# A nanobody against an Asaia acetyltransferase

The target is the [ribosomal protein bS18]-alanine N-acetyltransferase from Asaia, or possibly one domain of it. Its site combines a stretch of helix and loop, strands bearing both charges, and a loop containing tyrosine and proline.

Target sequence: MTALRIEPARPCHAAVCSAVHEACFPEAERWTRDAFHALLGTPGALGWLSLDGDQPRGLILVRQAGDEAEILTLGVHPACRRQGLARALLDHAVAFLAQRAVEALFLEVSTTNGAALALYACCGFRSCGLRKRYYPDGSDAQVLRHDLTSVIL

Starting nanobody sequence: QVQLQESGGGLVQPGGSLRLSCTASESLFNFKYMGWYRQISGKERELVARIILKTASTDYSDSVKGRFTITRDNTKNTVYLQMNSLKRGDTAVYYCNARRSFLGRFEDIWGQGTQVTVSS

The predicted pose of the binder on its target:
Amino acid sequence: MTALRIEPARPCHAAVCSAVHEACFPEAERWTRDAFHALLGTPGALGWLSLDGDQPRGLILVRQAGDEAEILTLGVHPACRRQGLARALLDHAVAFLAQRAVEALFLEVSTTNGAALALYACCGFRSCGLRKRYYPDGSDAQVLRHDLTSVIL
Amino acid sequence: QVQLQESGGGLVQPGGSLRLSCTASESLFNFKYMGWYRQISGKERELVARIILKTASTDYSDSVKGRFTITRDNTKNTVYLQMNSLKRGDTAVYYCNARRSFLGRFEDIWGQGTQVTVSS
């Protein structure tokens, strides 16, 4: 088993990002290649792929606007779950954003996604809003915030 | 400030066709979804069709399935509603809608509305 690496994602990686995303999400939630290409080319876009050798296994995409940022998607290949890879991608993004003086990181997650909610709660995210009937299946979205201004002790 | 520019309404006979357009002032991929609602006179606004921009997945009300088709063109920041086999019951004001959430802020953006009249 080769060592896992985290590498920046660029617009030229849109096909790889789409393929990882397809492995992670139900068909109705899968982003198209052209969506990844456009979003990775957007001002403030920050993306990372986690690789096992030459095999992409995970993806995080973030968009920064000033001193705030939002996670747009986070996914880990099913074969690599429960190995801390989602946490590793998240920690990588948080560290990068903190070095750029970002003060807050936001995300949206379905209230029915217990595994994601548990991950984010363990990673210092707190609820800051609820959006009723936000998703196509009628489920609510939880808005979460992570304060990145914590002092290093 | 995001703006939606609508076009394509008008008067048509039963069985006819119209195509509505809605152009956003920024990239479609900044939105969760876009679509149309309609308001039939004396009734509440109801969903007609919507498209989830990042997935291209579509959703239709039962009353328009098989007759209406929603599509996107992200190079023109435009969503289209092709309305075929129009019926008198389709007469309404049609409103383009775009929705997003970013940085914990929820935005629900509406166009000005476009009259569609189906009359013999």
């Amino acid at each position: 088993m080769t060592a896992l690496r985290i590498e920046p994602a660029r617009p030229c990686h849109a096909a790889v990002c789409s393929a990882v995303h397809e492995a992670c999400f139900p068909e109705a939630e899968r982003w198209t290649r052209d969506a990844f290409h456009a979003l990775l080319g957007t001002p403030g876009a920050l993306g990372w792929l986690s690789l096992d050798g030459d095999q992409p296994r995970g993806l995080i995409l973030v968009r920064q606007a000033g001193d705030e940022a939002e996670i747009l998607t986070l996914g880990v290949h099913p074969a690599c779950r429960r190995q801390g890879l989602a946490r590793a991608l998240l920690d990588h993004a948080v560290a990068f954003l903190a070095q750029r003086a970002v003060e807050a990181l936001f995300l949206e997650v379905s209230t029915t996604n217990g595994a994601a909610l548990a991950l984010y709660a363990c990673c210092g995210f707190r609820s800051c809003g609820l959006r009723k009937r936000y998703y196509p299946d009628g489920s609510d979205a939880q808005v979460l915030r992570h304060d990145l201004t914590s002092v290093i002790l | 400030q995001v703006q939606l520019q609508e076009s394509g309404g008008g008067l048509v006979q039963p069985g006819g066709s119209l195509r509505l357009s809605c152009t956003a002032s920024e990239s479609l991929f900044n939105f969760k979804y876009m679509g149309w609602y309609r308001q039939i006179s004396g009734k509440e606004r109801e969903l007609v069709a919507r498209i989830i921009l990042k997935t291209a997945s579509t959703d239709y009300s039962d009353s328009v399935k098989g007759r209406f088709t929603i599509t996107r063109d992200n190079t023109k920041n435009t969503v289209y509603l092709q309305m075929n086999s129009l019926k008198r019951g389709d007469t309404a004001v049609y409103y383009c809608n775009a929705r997003r959430s970013f940085l914990g802020r929820f935005e629900d953006i509406w166009g000005q509305g476009t009259q569609v009249t189906v009359s013999s």

Numbering runs sequentially along each chain rather than following an antibody scheme. On the target, the partly helical stretch spans Ala28 to Leu39; the strands present Arg63, Glu70, Glu108 and Arg131; and the loop includes Tyr134 to Pro136. The nanobody approaches mainly through its three binding loops, CDR1, CDR2 and CDR3.

Nothing here has been assayed: structures and binding effects are all model predictions. Each candidate is compared with the parent sequence, the best design up to that point.

## CDR3 on the strands, CDR2 on the helical stretch

What happens to predicted affinity when S57F and F102D are introduced? It falls steeply, and both are discarded. In the parent sequence, CDR2 Ser57 only grazes target Ala28, while CDR3 Phe102 rests against target Arg63, Ala65 and Glu70. The candidate has no reliable bound position. Trading a broad ring for a negative charge near Glu70 is a plausible cause, though the mutations are not separated.

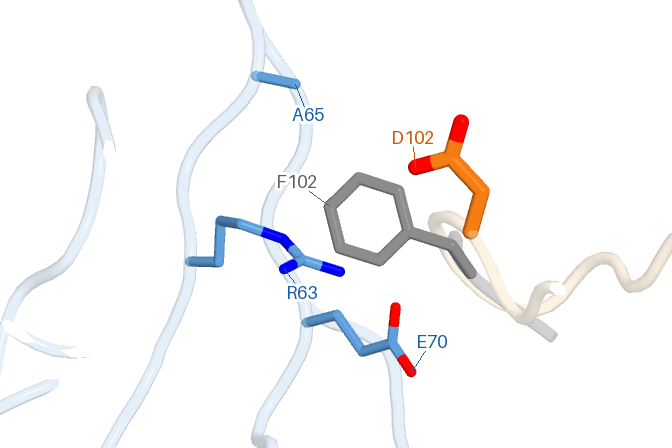
F102D beside target Arg63, Ala65 and Glu70, with the old side chain gray, the new one orange and target residues blue. The close-ups each come from a single predicted structure, whose polar contacts are dashed; some don't hold up in repeat predictions, and the text doesn't count them.

In which direction do S101R and F106V push modelled binding? Far downward, so neither is kept. Before mutation, CDR3 Ser101 hydrogen-bonds to target Glu108 and touches Tyr134, while binder Phe106 lies against target Arg131 and Tyr134. Afterward, the nanobody cannot be placed with confidence. Arginine may be too bulky here despite complementing the glutamate's charge, and valine may cover too little of the surface that the ring covers.

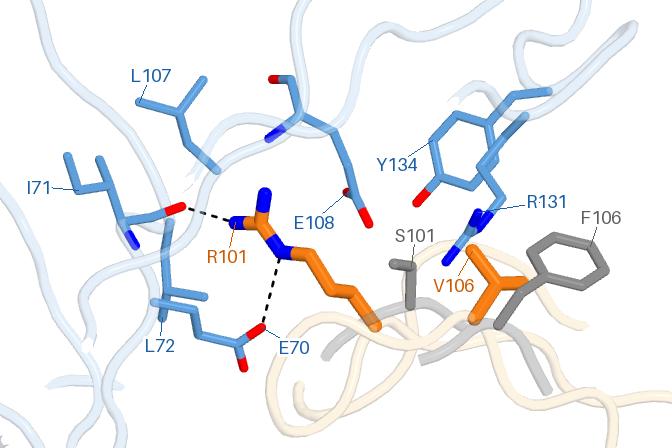
S101R and F106V, with target residues including Glu108, Arg131 and Tyr134.

What is the expected binding outcome of K54N with L103V? Probably diminished binding, and the parent sequence stands. In CDR2, Asn54 keeps the lysine's contact with target Trp31 and its backbone hydrogen bond to Thr32, but touches Ala35 instead of Leu39. In CDR3, Val103 retains contact with target Glu68 and Phe106 and a backbone bond to Glu70, but loses Ala69. Binder Asn30 also releases target Arg63, and framework Arg72 releases target Thr32 and Asp34. The shorter side chains may fit less snugly.

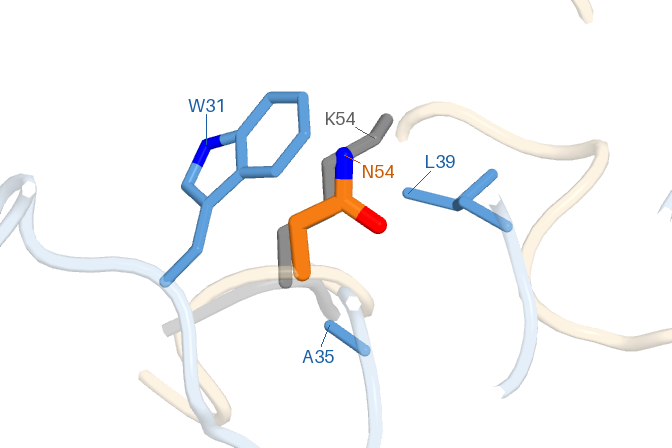
K54N beside target Trp31, Ala35 and Leu39.

What happens to computed affinity with S57Y? It rises, and the mutation joins the parent sequence. Where serine only brushes target Ala28, the tyrosine settles against it, probably because a ring can cover that small nonpolar side chain. The gain comes even though binder Arg72 loses its hydrogen bond to target Thr32 and its salt bridge, or charge pairing, with Asp34.

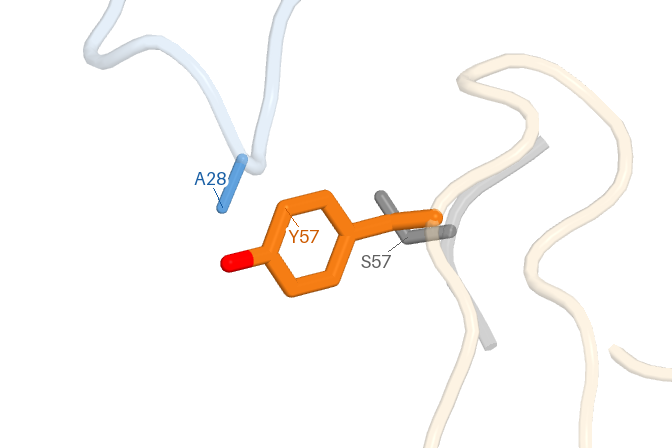
S57Y beside target Ala28.

## Around target Arg63

Which way do F102L and G104P move predicted binding? Sharply downward, and both are dropped. Leu102 leaves the phenylalanine's place on target Arg63 and Ala65, lying instead against target Glu70, Phe106, Leu107 and Glu108, with a backbone bond to Glu70. Binder Gly104 bonds through its backbone to target Arg131, whereas Pro104 merely skims Glu68. Proline's rigidity may distort CDR3, and new contacts from binder Ser101 and Leu103 to target Glu70 apparently cannot compensate.

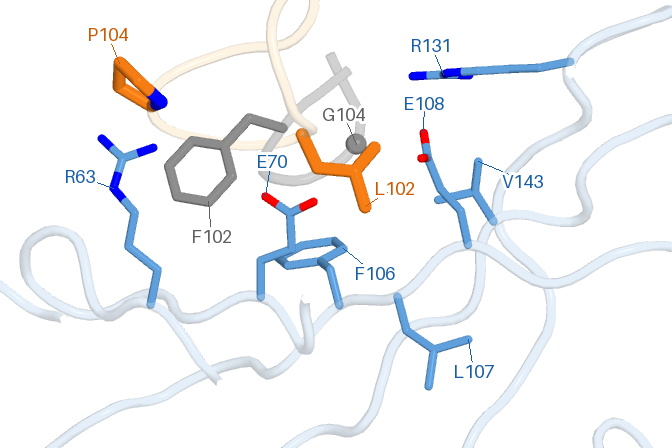
F102L and G104P, with target residues including Arg63, Glu70, Glu108 and Arg131.

What should we expect from L28I and N30D in CDR1? Probably improved binding, and both are carried forward. Binder position 28 has no lasting target contact with either side chain. Asn30, now only just reaching target Arg63, becomes an aspartate that forms a salt bridge with it. That pairing is the likelier explanation, although it is not tested alone. Binder Arg72 also regains target Thr32 and Asp34, while binder Lys32 loses a salt bridge to target Glu108.

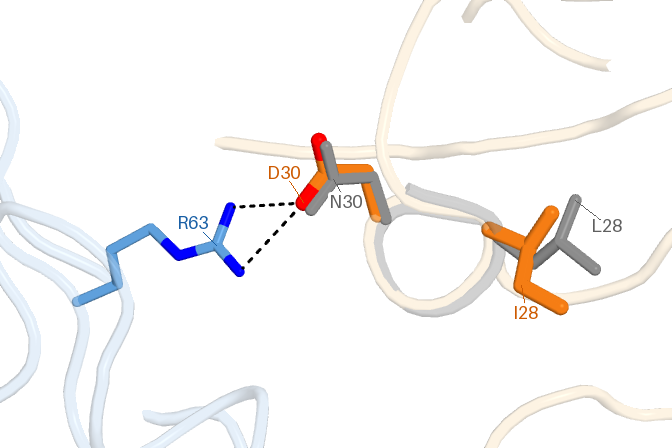
N30D and L28I, with target Arg63.

How does predicted affinity respond to I52V and F102L? It drops greatly, leaving the parent sequence unchanged. Beforehand, CDR2 Ile52 touches target Pro136, and binder Phe102 covers target Arg63, Ala65 and Glu70. No dependable complex emerges for the candidate. F102L has now appeared in two large losses, suggesting that a nonpolar side chain without the flat ring is insufficient.

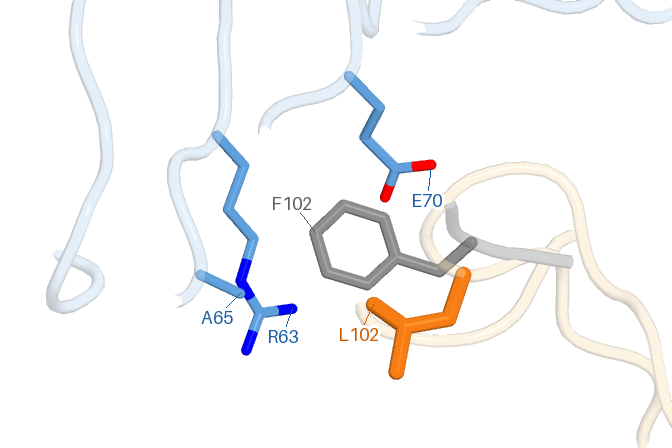
F102L beside target Arg63, Ala65 and Glu70.

## The target loops and neighbouring Arg131

In which direction do I52W and T55I push computed binding? Essentially nowhere, and neither is adopted. Trp52 adds target Tyr135 to the existing Pro136 contact. In the same binder loop, Thr55 touches target Glu29 and Arg30, whereas Ile55 meets Glu29, Trp31 and Pro136. Meanwhile, binder Tyr57 moves from target Ala28 to Pro136, and binder Arg72 loses both its partners. The gains and losses may cancel.

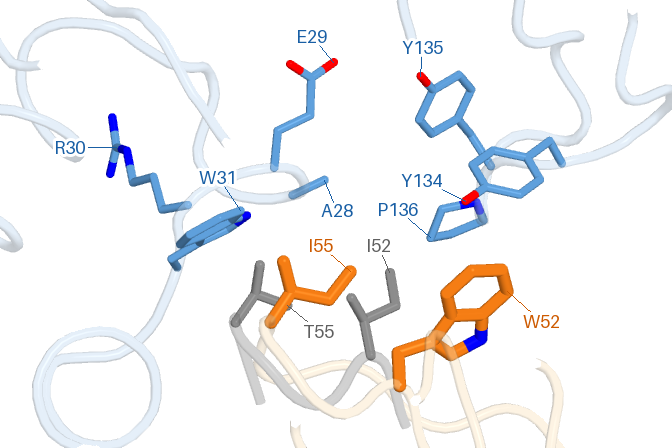
T55I and I52W, with target residues including Glu29, Trp31, Tyr135 and Pro136.

What is the expected outcome of Y33A with F106Y? Probably unchanged binding, so the parent sequence remains. In CDR1, alanine gives up Tyr33's faint contact with target Tyr134. Binder Tyr106 stays against target Arg131 but loses the phenylalanine's contact with Tyr134, while binder Lys32 recovers its salt bridge to target Glu108. That recovery may offset the lost packing.

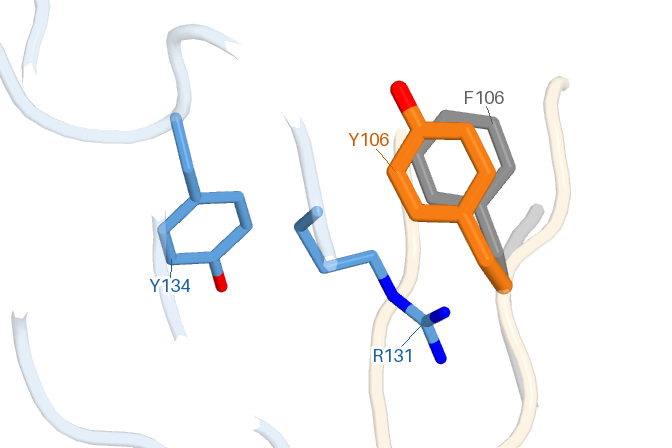
F106Y beside target Arg131 and Tyr134.

What happens to modelled affinity when K54P is introduced? It holds about steady, and this candidate is set aside. Like lysine, proline contacts target Trp31 and Leu39 and keeps the backbone hydrogen bond with Thr32. Binder Tyr33 also settles onto target Tyr134. Position 54 seems to work through its backbone and nonpolar carbons, with no need for a positive charge.

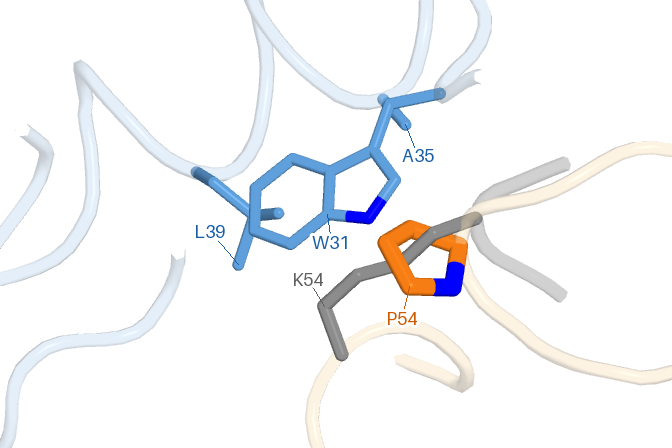
K54P beside target Trp31, Ala35 and Leu39.

Where do the CDR3 mutations R99G and G104E send predicted binding? A long way down, and neither is retained. Gly99 loses the arginine's contact with target Tyr134. Gly104, which lightly touches target Glu70, Phe106, Arg131 and Val143, becomes a glutamate paired with target Arg63, and the nanobody shifts. Binder Lys32 gains salt bridges to target Glu70 and Glu108, but binder Tyr57, Arg72 and Ser101 lose their links to target Ala28, Asp34 and Glu108, respectively. The new charge pairs apparently do not repay the disrupted fit.

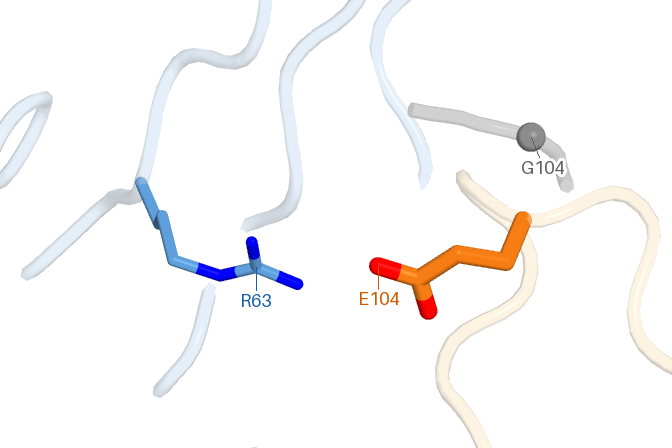
G104E beside target Arg63, with the old binder laid onto the new pose.

What binding outcome is expected from T55D and F106Y? Probably much weaker binding, and both are rejected. In the parent sequence, Thr55 lies against target Glu29 and Arg30, and Phe106 against target Arg131 and Tyr134. The candidate's placement is too uncertain to assign contacts. Because F106Y is tolerated alongside Y33A, suspicion falls on Asp55, whose charge could repel target Glu29.

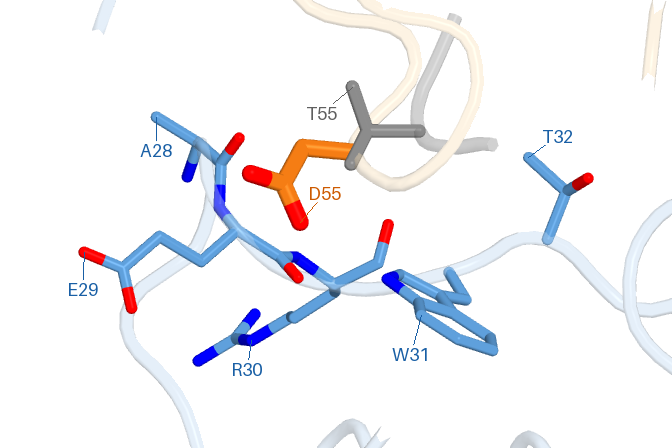
T55D near target Glu29, Arg30 and Trp31, with the candidate laid onto the earlier design's pose.

What happens to predicted affinity when I52N and K54P come together? It rises, and both enter the parent sequence. Asn52 gives up the isoleucine's contact with target Pro136 without finding a stable replacement. Pro54 keeps target Trp31 and the backbone bond to Thr32, loses Leu39, and gains further hydrogen bonding from its backbone to Thr32. Binder Tyr33 comes to rest on target Tyr134. Since K54P alone changes little, I52N appears to matter, independently or together with proline, though its own contacts do not explain why.

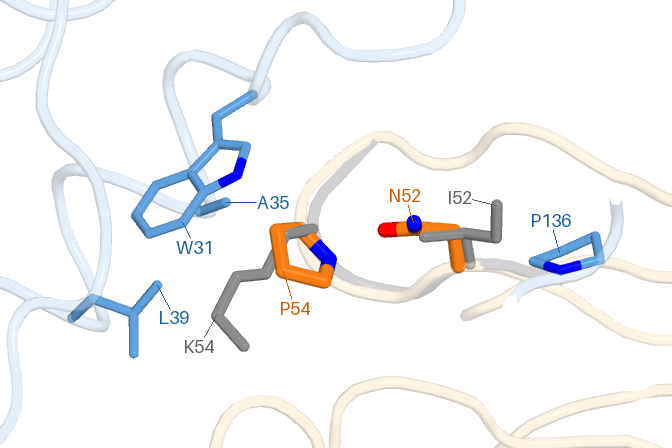
K54P and I52N, with target Trp31, Ala35, Leu39 and Pro136.

## The CDR2 flanks and the CDR3 tip

In which direction do D59F and F102M push modelled binding? Steeply downward, so the parent sequence stands. Binder position 59 hardly reaches target Pro136 with either side chain. Met102, however, loses the ring's contacts with target Arg63, Ala65 and Glu70 and makes no persistent ones of its own. Binder Tyr33 also loses target Pro136. A flexible chain seems a poor substitute for the phenylalanine.

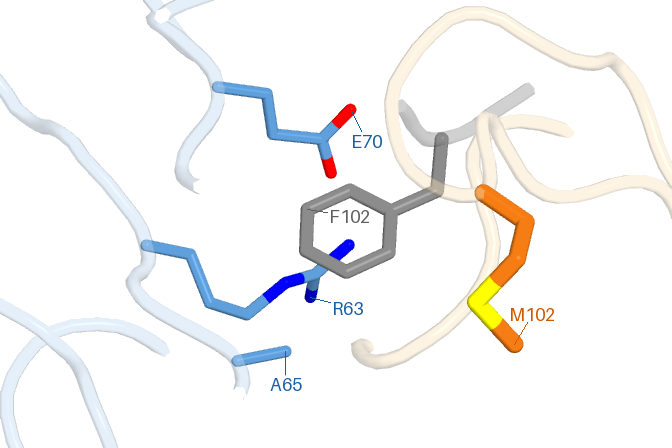
F102M beside target Arg63, Ala65 and Glu70.

What is the expected result of R50E with Y57S? Probably reduced binding, and neither is kept. Binder position 50 remains at the fringe of target Pro136 despite the charge reversal. Ser57 hydrogen-bonds to the backbone of target Ala28 in place of the tyrosine's packing. This agrees with the earlier preference for tyrosine, although R50E may also contribute.

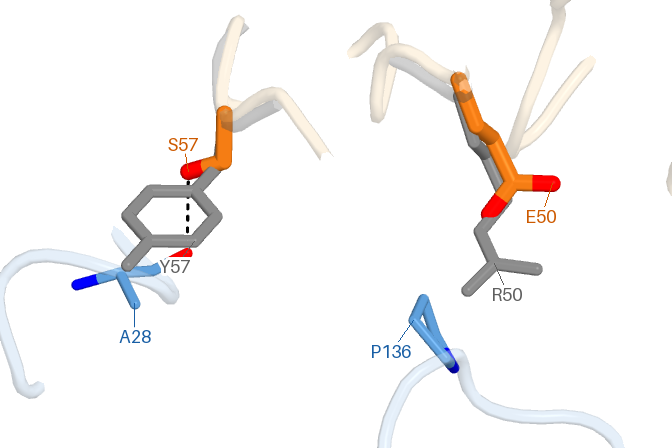
Y57S and R50E, with target Ala28 and Pro136.

What becomes of computed affinity with A56D and L103Y? It stays about level, and the parent sequence is retained. Binder position 56 only grazes target Thr32 either way. Tyr103 keeps the leucine's contacts with target Glu68 and Ala69 and its backbone bond to Glu70, leaves target Phe106, and spreads over Arg63, Ala65 and Glu70. Binder Phe29 and Ser101 gain contacts, but binder Phe102 loses target Arg63, and binder Arg72 loses Thr32 and Asp34. The interface seems rearranged without net benefit.

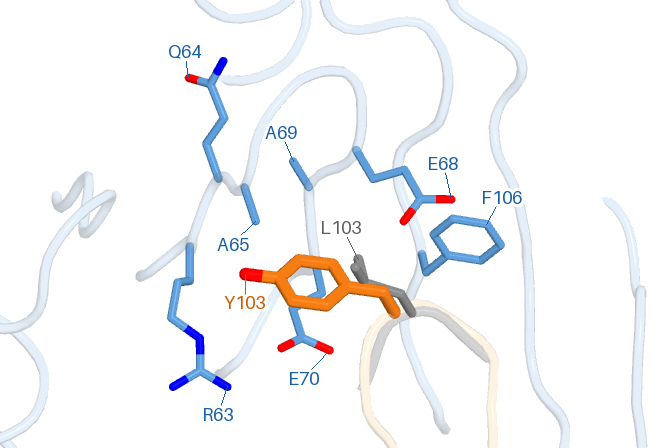
L103Y among target residues including Arg63, Glu68, Glu70 and Phe106.

## The whole interface

The best design carries L28I, N30D, I52N, K54P and S57Y. It is predicted to bind far better than the starting nanobody, and its interface is modelled with confidence.

Final sequence: QVQLQESGGGLVQPGGSLRLSCTASESIFDFKYMGWYRQISGKERELVARINLPTAYTDYSDSVKGRFTITRDNTKNTVYLQMNSLKRGDTAVYYCNARRSFLGRFEDIWGQGTQVTVSS

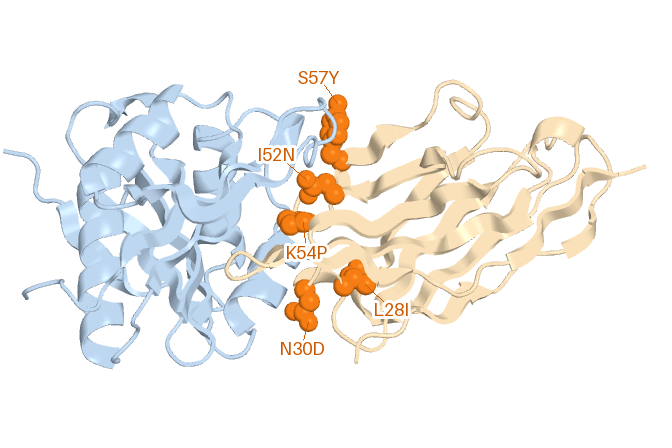
The final complex, with the target pale blue, the binder pale orange and side chains that differ from the start as orange spheres.

On the target's strands, the predictions favor an aromatic ring at binder position 102, lying across target Arg63, Ala65 and Glu70. Every candidate replacing Phe102 fares far worse, though each carries a second mutation. The predictions also favor an acid at binder position 30 to pair with Arg63, a small hydrogen-bonding Ser101 by target Glu108, leucine or tyrosine at 103, glycine at 104, and a ring at 106 against target Arg131.

Along the helical stretch, they favor binder Tyr57 on target Ala28, an uncharged residue at 55, and Pro54, accompanied by Asn52, against target Trp31 and Thr32. Binder Phe29 covers target Ala35, Ala38 and Leu39, while framework Arg72 and Asn74 engage target Asp34, although no candidate tests these three positions.

The predictions argue against removing the rings at binder positions 57 and 102 and, less certainly, against charges at 55, 101 or 104 and proline at 104. They also give little reward for new contacts that come at the expense of the existing fit.